# Interface mutations in a minibinder against ribosomal protein uL29

A single alanine, flanked by larger hydrophobic residues and ringed by arginines, marked the centre of the site studied on large ribosomal subunit protein uL29 from Thermoprotei. The binder was a helical miniprotein of 81 residues.

Target sequence: MKASEIRKMPPEERERKLLELRMELAKLRMQSRVGTLTNTSRIRNVRRDIARILTVMREEAKAGKTMVAEEATGEEASEGSTGVEVKQ

Starting binder sequence: SSSEMEAVLNFHIDILEDMDEDDRREIKSIILRLGPDDLREIAEYFGLDPDDIEGRRAWRIVKNMSDDDVREILERIADAL

The predicted pose of the binder on its target:
Amino acid sequence: MKASEIRKMPPEERERKLLELRMELAKLRMQSRVGTLTNTSRIRNVRRDIARILTVMREEAKAGKTMVAEEATGEEASEGSTGVEVKQ
Amino acid sequence: SSSEMEAVLNFHIDILEDMDEDDRREIKSIILRLGPDDLREIAEYFGLDPDDIEGRRAWRIVKNMSDDDVREILERIADAL
């Protein structure tokens, strides 16, 4: 699963995908534990997909938080700080 | 320590490697923009899984590291990609 594909996903879809992958990982680990897992590289591949989703989500949360903080500073100037009162 | 930093680095490289060139370039760019708390959050996600031995170790180490050390890890992850 590529970062570009993750960026196209809505936030709700990403969270559903994370849950799906966590459930898949638990299933694969149980199969490995009881000796029925034939392709052990799938555990690593699922962990990679989880890591990629988390990495993209952290960047977007950080960028959104920084963008919101700067927008809030501008909106704060318009909301009740001295700048907003002047603007009336 | 040096061995603790290497353990965290190897954990993150192992779960991020084997990408095509376009995806690698994009993930590298993202890693360079992340901060120490972001890496801690990612490690915590894996470390809360009781069956993820490597993730639990990485989380234990990174949560006790300084921000400067975690920032170095982020740079080294990006350089390894």
């Amino acid at each position: 699963m590529k970062a570009s594909e993750i960026r196209k996903m809505p936030p709700e879809e990403r969270e559903r995908k994370l849950l799906e992958l966590r459930m898949e990982l638990a299933k694969l680990r149980m199969q490995s534990r009881v000796g029925t897992l034939t392709n052990t590289s799938r555990i690593r591949n699922v962990r990679r997909d989880i890591a990629r989703i988390l990495t993209v989500m952290r960047e977007e949360a950080k960028a959104g938080k920084t963008m919101v903080a700067e927008e809030a500073t501008g909106e704060e100037a318009s909301e009740g700080s001295t700048g907003v009162e002047v603007k009336q | 320590s040096s061995s603790e930093m290497e353990a965290v680095l190897n954990f993150h490289i192992d779960i991020l490697e084997d990408m095509d060139e376009d995806d690698r370039r994009e993930i590298k760019s993202i890693i360079l923009r992340l901060g120490p708390d972001d890496l801690r959050e990612i490690a915590e996600y894996f470390g809360l899984d009781p069956d993820d031995i490597e993730g639990r170790r990485a989380w234990r180490i990174v949560k006790n590291m300084s921000d400067d050390d975690v920032r170095e890890i982020l740079e080294r992850i990006a350089d390894a990609l």

All structures and changes in binding were computed by a predictive model, and none was measured.

In the starting model, binder I15 and F46 lay against that alanine, target A51. Binder I30, L34, I42 and Y45 extended the packing along the same target helix, while acidic binder residues paired with the surrounding arginines and lysines. Each round mutated the working design, meaning the best so far, and was compared with it. Mutations were carried forward only when predicted affinity rose.

## Round 1: E17G

Predicted affinity rose with E17G, which entered the working design. The loop residue kept its backbone hydrogen bond to target R48, and neighbouring binder L16 gained one to target R52. The flexibility of glycine may have let the backbone settle closer to these arginines.

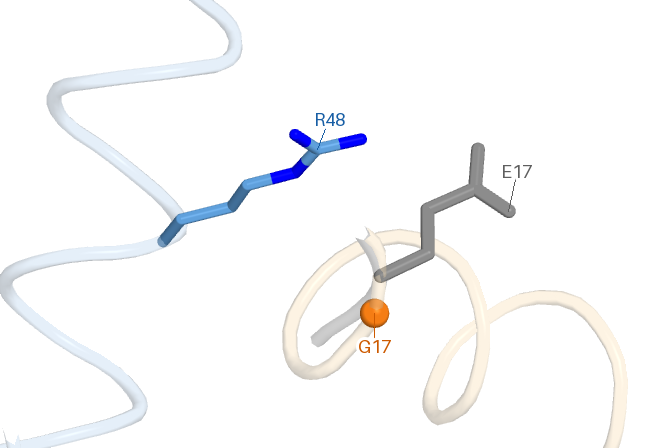
E17G beside target R48, with the old side chain in gray, the new residue in orange and the target in blue. Throughout, dashed lines are the polar contacts of just the one model drawn; the text counts only contacts that most of the models share.

## Round 2: I27V+L34P

I27V+L34P caused a steep fall in predicted affinity. Binder I27 had rested against target R52, and binder L34 against target R58 and E59, but the variant could not be placed reliably. Valine shortens the side chain and proline constrains the loop, so either could have disturbed this packing.

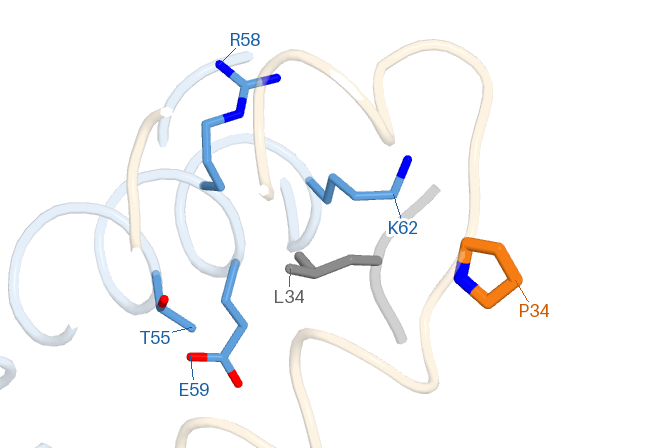
L34P overlaid on the earlier pose, near target T55, R58, E59 and K62.

## Round 3: G35D+F46W

With G35D+F46W, predicted affinity fell. Binder D35 gained a salt bridge to target K62, and W46 covered target R47, I50, A51 and L54 as phenylalanine had. Nearby packing shifted, however, and the bond from binder L16 to target R52 disappeared, possibly because the larger ring displaced the binder.

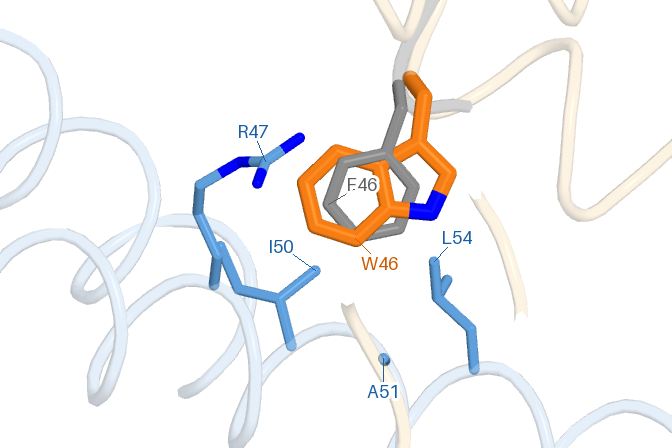
F46W against target R47, I50, A51 and L54.

## Round 4: F11E+D14S

Predicted affinity fell after F11E+D14S. Binder E11 took over the salt bridge that D14 had made with target R47, while S14 only grazed target R44. Backbone hydrogen bonds to target R48 and R52 were lost, suggesting that relocating the charge did not preserve the local geometry.

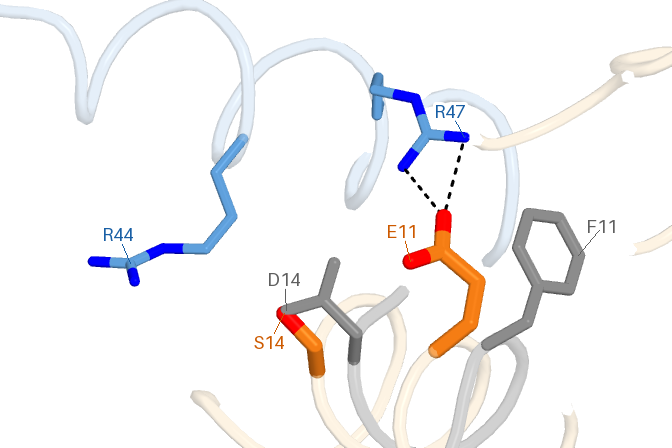
F11E and D14S near target R44 and R47.

## Round 5: F46I

F46I alone lowered predicted affinity. Phenylalanine had spanned target R47, I50, A51 and L54, whereas isoleucine reached only L54, and binder D14 lost its salt bridge to target R47. Hydrophobic character was apparently insufficient without the breadth of the ring.

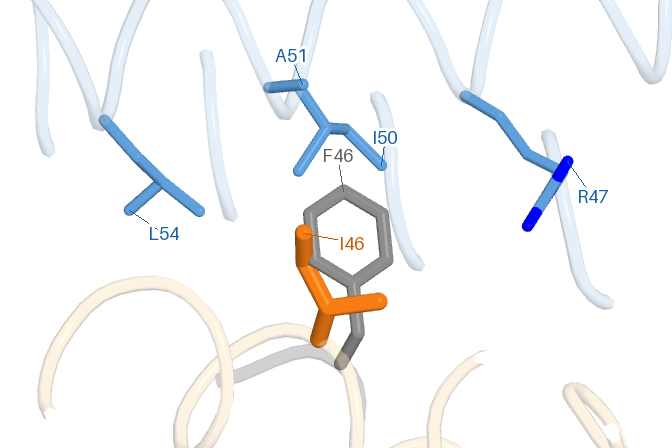
F46I beside target R47, I50, A51 and L54.

## Round 6: F11W+E41L

The pair F11W+E41L brought a fall in predicted affinity. Tryptophan, like phenylalanine before it, made only marginal contact with target R47. Leucine still lay against target R58 but could not form the glutamate's salt bridge. The cost could not be assigned to either mutation alone.

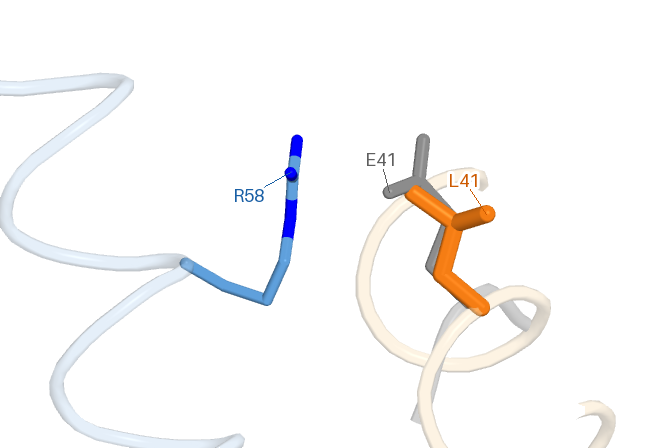
E41L next to target R58.

## Round 7: L16F

L16F left predicted affinity essentially unchanged and was not retained. Both residues touched target A51 and made a backbone hydrogen bond to target R52, so the ring appeared to add nothing that leucine lacked.

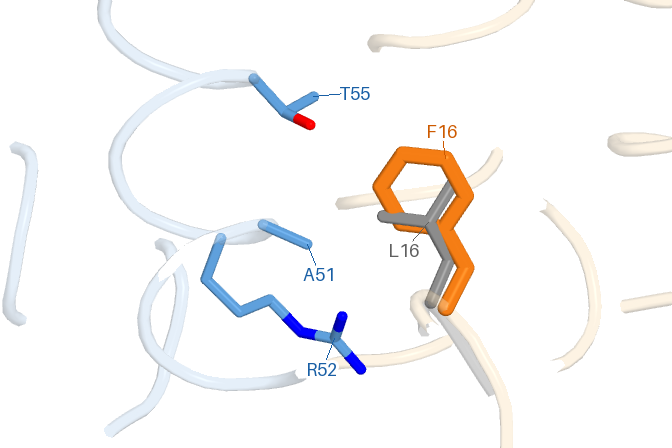
L16F near target A51, R52 and T55.

## Round 8: F46D+D52E

Predicted affinity fell sharply with F46D+D52E, and no dependable complex emerged. Aspartate put a charge where the ring had covered target I50, A51 and L54, probably an unfavourable setting for a group that needs water or polar partners. Lengthening binder D52 may also have strained its salt bridges to target R29 and R47.

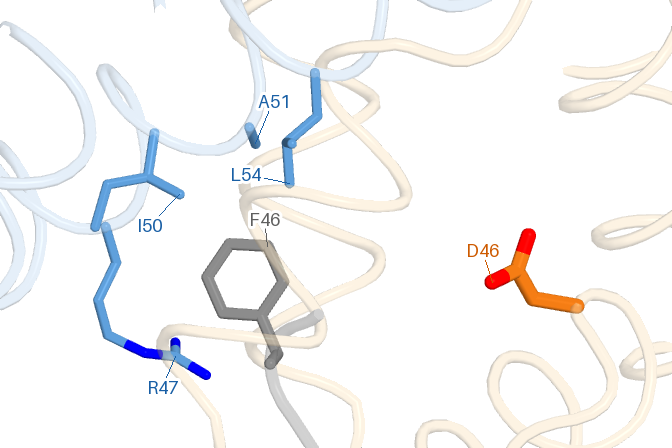
F46D superposed on the earlier pose, with target R47, I50, A51 and L54.

## Round 9: D18W+D23Y

A large fall in predicted affinity followed D18W+D23Y, leaving the binding mode uncertain. Binder D18 had only brushed target R48. Binder D23 was far more engaged, contacting target K2, hydrogen bonding to the backbone of target A3 and pairing with target R52. Losing this network was a plausible cause, although the added tryptophan could have contributed.

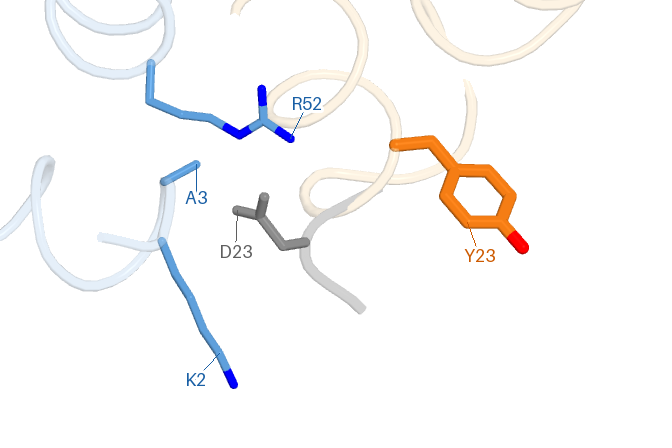
D23Y laid over the earlier pose, beside target K2, A3 and R52.

## Round 10: D23V+G55W

D23V+G55W sent predicted affinity far below that of the working design, and the model found no convincing placement. Valine could supply neither the hydrogen bond nor the salt bridge of binder D23. Tryptophan also added considerable bulk where binder G55 had just reached target R47.

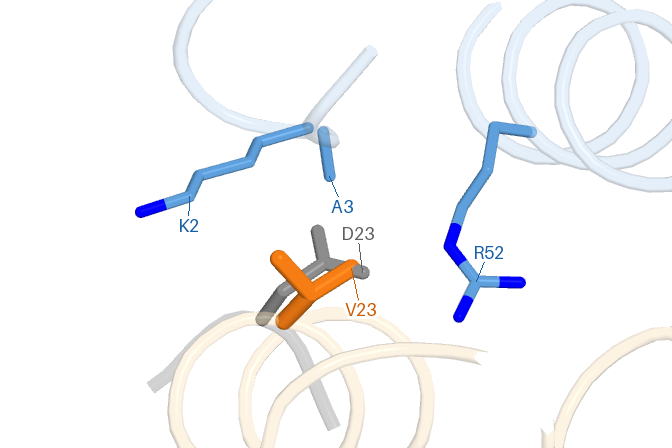
D23V on the earlier pose, with target K2, A3 and R52.

## Round 11: L16Y+M19F

Predicted affinity dropped steeply with L16Y+M19F. Binder L16 had contacted target A51 and R52, and binder M19 had lightly touched the latter. The variant had no reliable pose. Two added rings may have crowded this segment, although phenylalanine alone at position 16 had been tolerated.

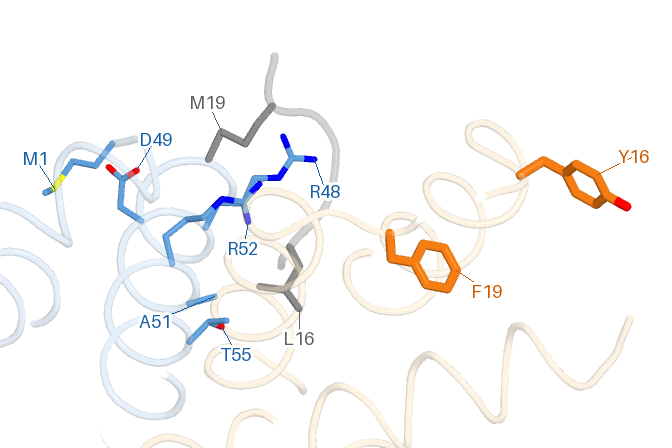
L16Y and M19F overlaid on the earlier pose, near target M1, R48, D49, A51, R52 and T55.

## Round 12: L16P+Y45Q

L16P+Y45Q greatly reduced predicted affinity, and the interface could not be modelled with confidence. Glutamine removed the ring that had lain across target R22, I50 and L54. Proline may separately have distorted the end of the binder's first helix, where the backbone bonded to target R52.

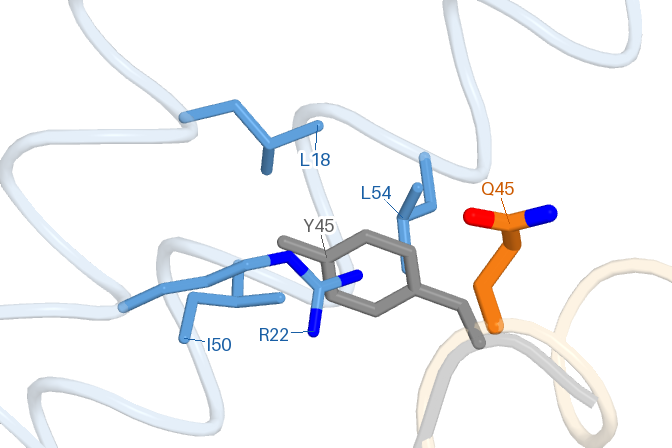
Y45Q with target L18, R22, I50 and L54.

## Round 13: I30V+F46Y

After I30V+F46Y, predicted affinity fell. Valine still met target T55 and E59, while tyrosine kept the phenylalanine's contacts and added hydrogen bonds to the backbone of target R47 and A51. The contacts did not explain the decline, and extra hydrogen bonds were no guarantee of improvement.

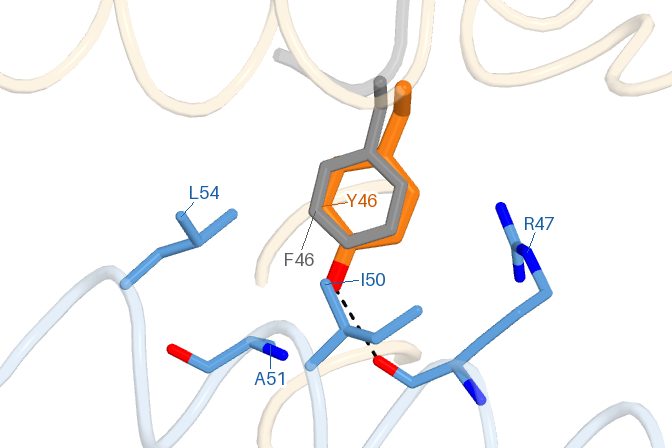
F46Y against target R47, I50, A51 and L54.

## Round 14: F46V+D52R

F46V+D52R produced a severe fall in predicted affinity, with no trustworthy pose. Valine was probably too small to cover the patch around target A51. Arginine reversed a charge that had paired with target R29 and R47, presumably turning attraction into repulsion.

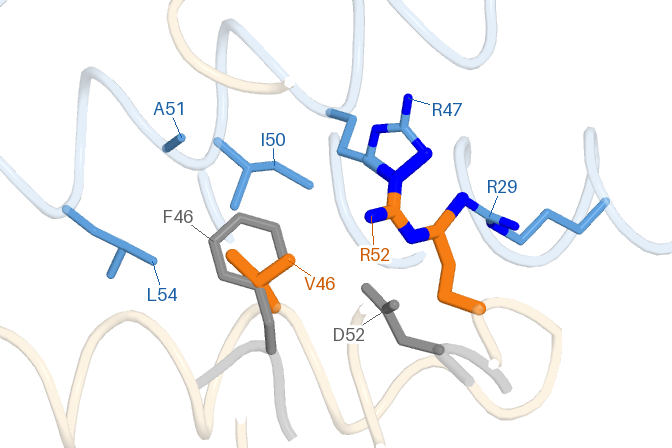
F46V and D52R with target R29, R47, I50, A51 and L54.

## Round 15: I13L+D18T

Predicted affinity held about level with I13L+D18T, so the working design stayed as it was. Binder position 13 made no lasting target contact with either side chain. At position 18, a glancing contact with target R48 gave way to a backbone hydrogen bond to target R52, without evident net benefit.

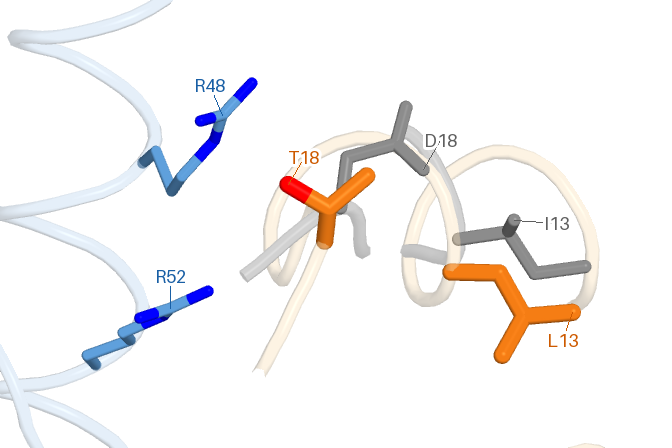
I13L and D18T, shown with target R48 and R52.

## Round 16: G17E+E41A

G17E+E41A raised predicted affinity, and both mutations were carried forward. Binder position 17 kept its backbone hydrogen bond to target R48, and A41 still touched target R58 despite losing the salt bridge. Because G17E restored the original residue, this variant differed from the start only by E41A, which therefore accounted for its advantage over the start. The contacts did not show why, although alanine's preference for helices may have helped.

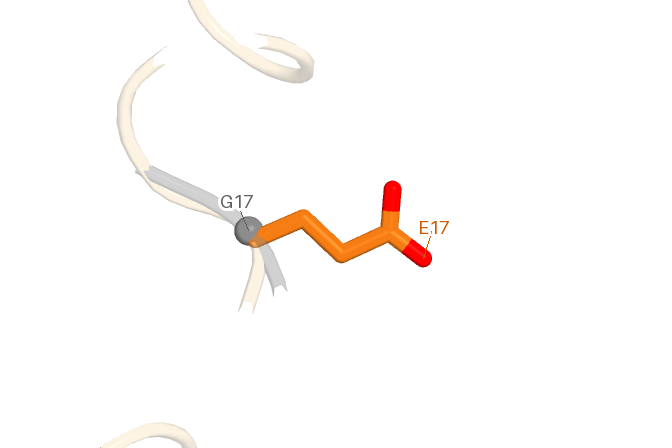
G17E, with no target residue close enough to be drawn.

## Round 17: D23A+I42R

Predicted affinity fell heavily with D23A+I42R, and the binder's position became uncertain. Alanine removed the carboxylate that had linked target A3 and R52. Arginine replaced an isoleucine seated against target L54, T55 and R58, bringing positive charge to a partly hydrophobic, already basic surface. Either change could have been responsible.

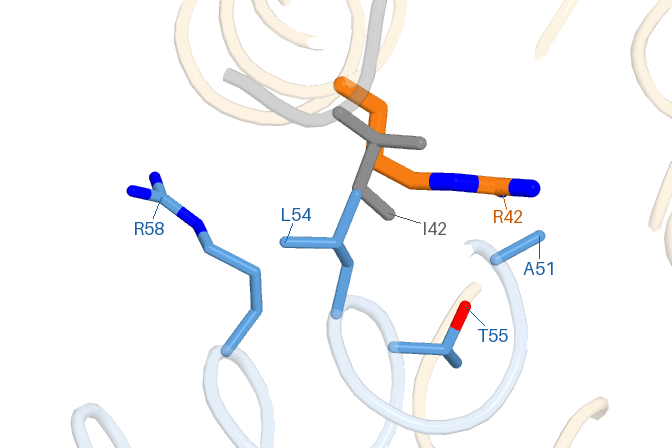
I42R near target A51, L54, T55 and R58.

## Round 18: D18T+G47A

With D18T+G47A, predicted affinity rose, and the variant became the working design. Binder D18, by then salt-bridged to target R52, gave way to a threonine that only skimmed it, while binder position 47 remained without steady target contact. Binder D51 gained a salt bridge to target R33, and binder I42 lost contact with target T55. Alanine may have steadied the third helix, but it was never tested alone, and the earlier neutral result with D18T came from a different background.

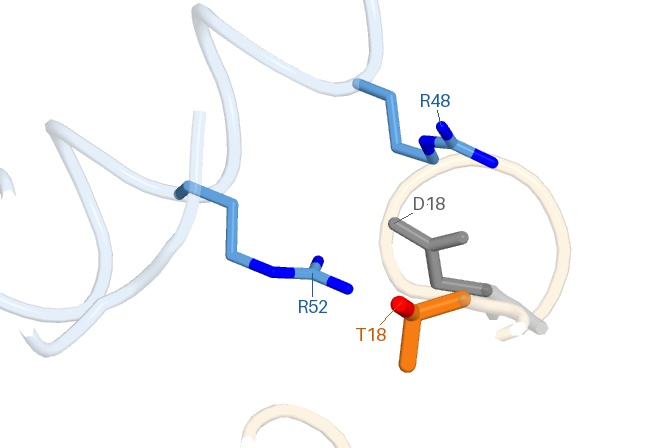
D18T beside target R48 and R52.

## Round 19: D23Y+D37W

D23Y+D37W led to a large fall in predicted affinity. Tyrosine lay against target A3 and R52 but lacked the aspartate's hydrogen bond and salt bridge. Binder D20 also lost hold of target K2, and binder L16 lost its bond to target R52. Binder position 37 stayed at the fringe of target R58, making D23Y the likelier cause.

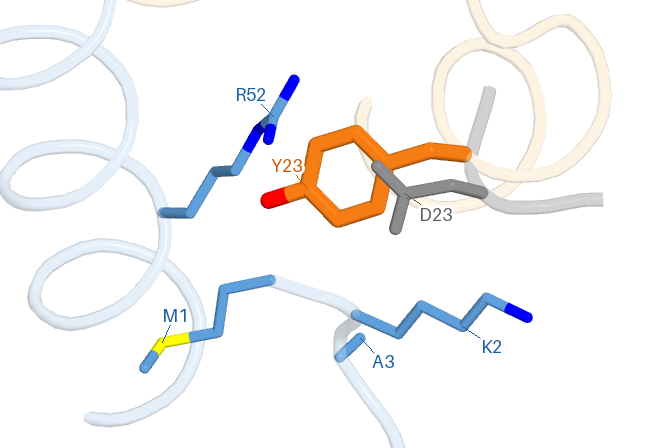
D23Y among target M1, K2, A3 and R52.

## Final design: D18T+E41A+G47A

The best design came from round 18. It differed from the start by D18T+E41A+G47A and had a much higher predicted affinity, with a confidently modelled interface.

Final binder sequence: SSSEMEAVLNFHIDILETMDEDDRREIKSIILRLGPDDLRAIAEYFALDPDDIEGRRAWRIVKNMSDDDVREILERIADAL

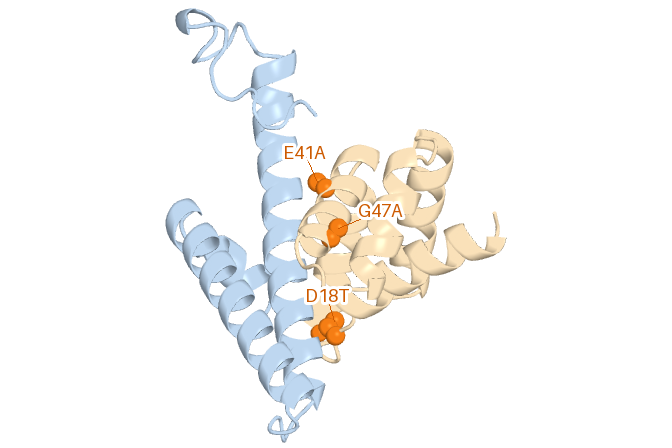
The final complex, with the target in pale blue, the binder in pale orange and side chains that differ from the start as orange spheres.

## What the target wanted from a binder

The predictions favoured a hydrophobic centre bordered by acidic side chains. Phenylalanine at binder position 46 covered target R47, I50, A51 and L54, and every variant that replaced it fared worse, although only isoleucine was tested alone. Aromatic Y45 and aliphatic I15, I27, I30, L34 and I42 completed the binder's main packing surface.

Around this centre, the models favoured aspartate at binder position 23, linking the backbone of target A3 to target R52. All four variants that replaced it, each with a second mutation, fell far in predicted affinity. Binder D14 and D52 paired with target R47, and other acidic residues met target K2, R7, R29, R33, R58 and K62. Not every salt bridge was needed, since the best design had small, neutral residues at binder positions 18 and 41, along with alanine at 47.

The predictions argued against charge at binder positions 42 and 46, loss of the carboxylate at 23, charge reversal at 52, proline at 16 or 34, and paired aromatics at 16 and 19. These cautions all rested on double mutations, so each was an inference about the individual position.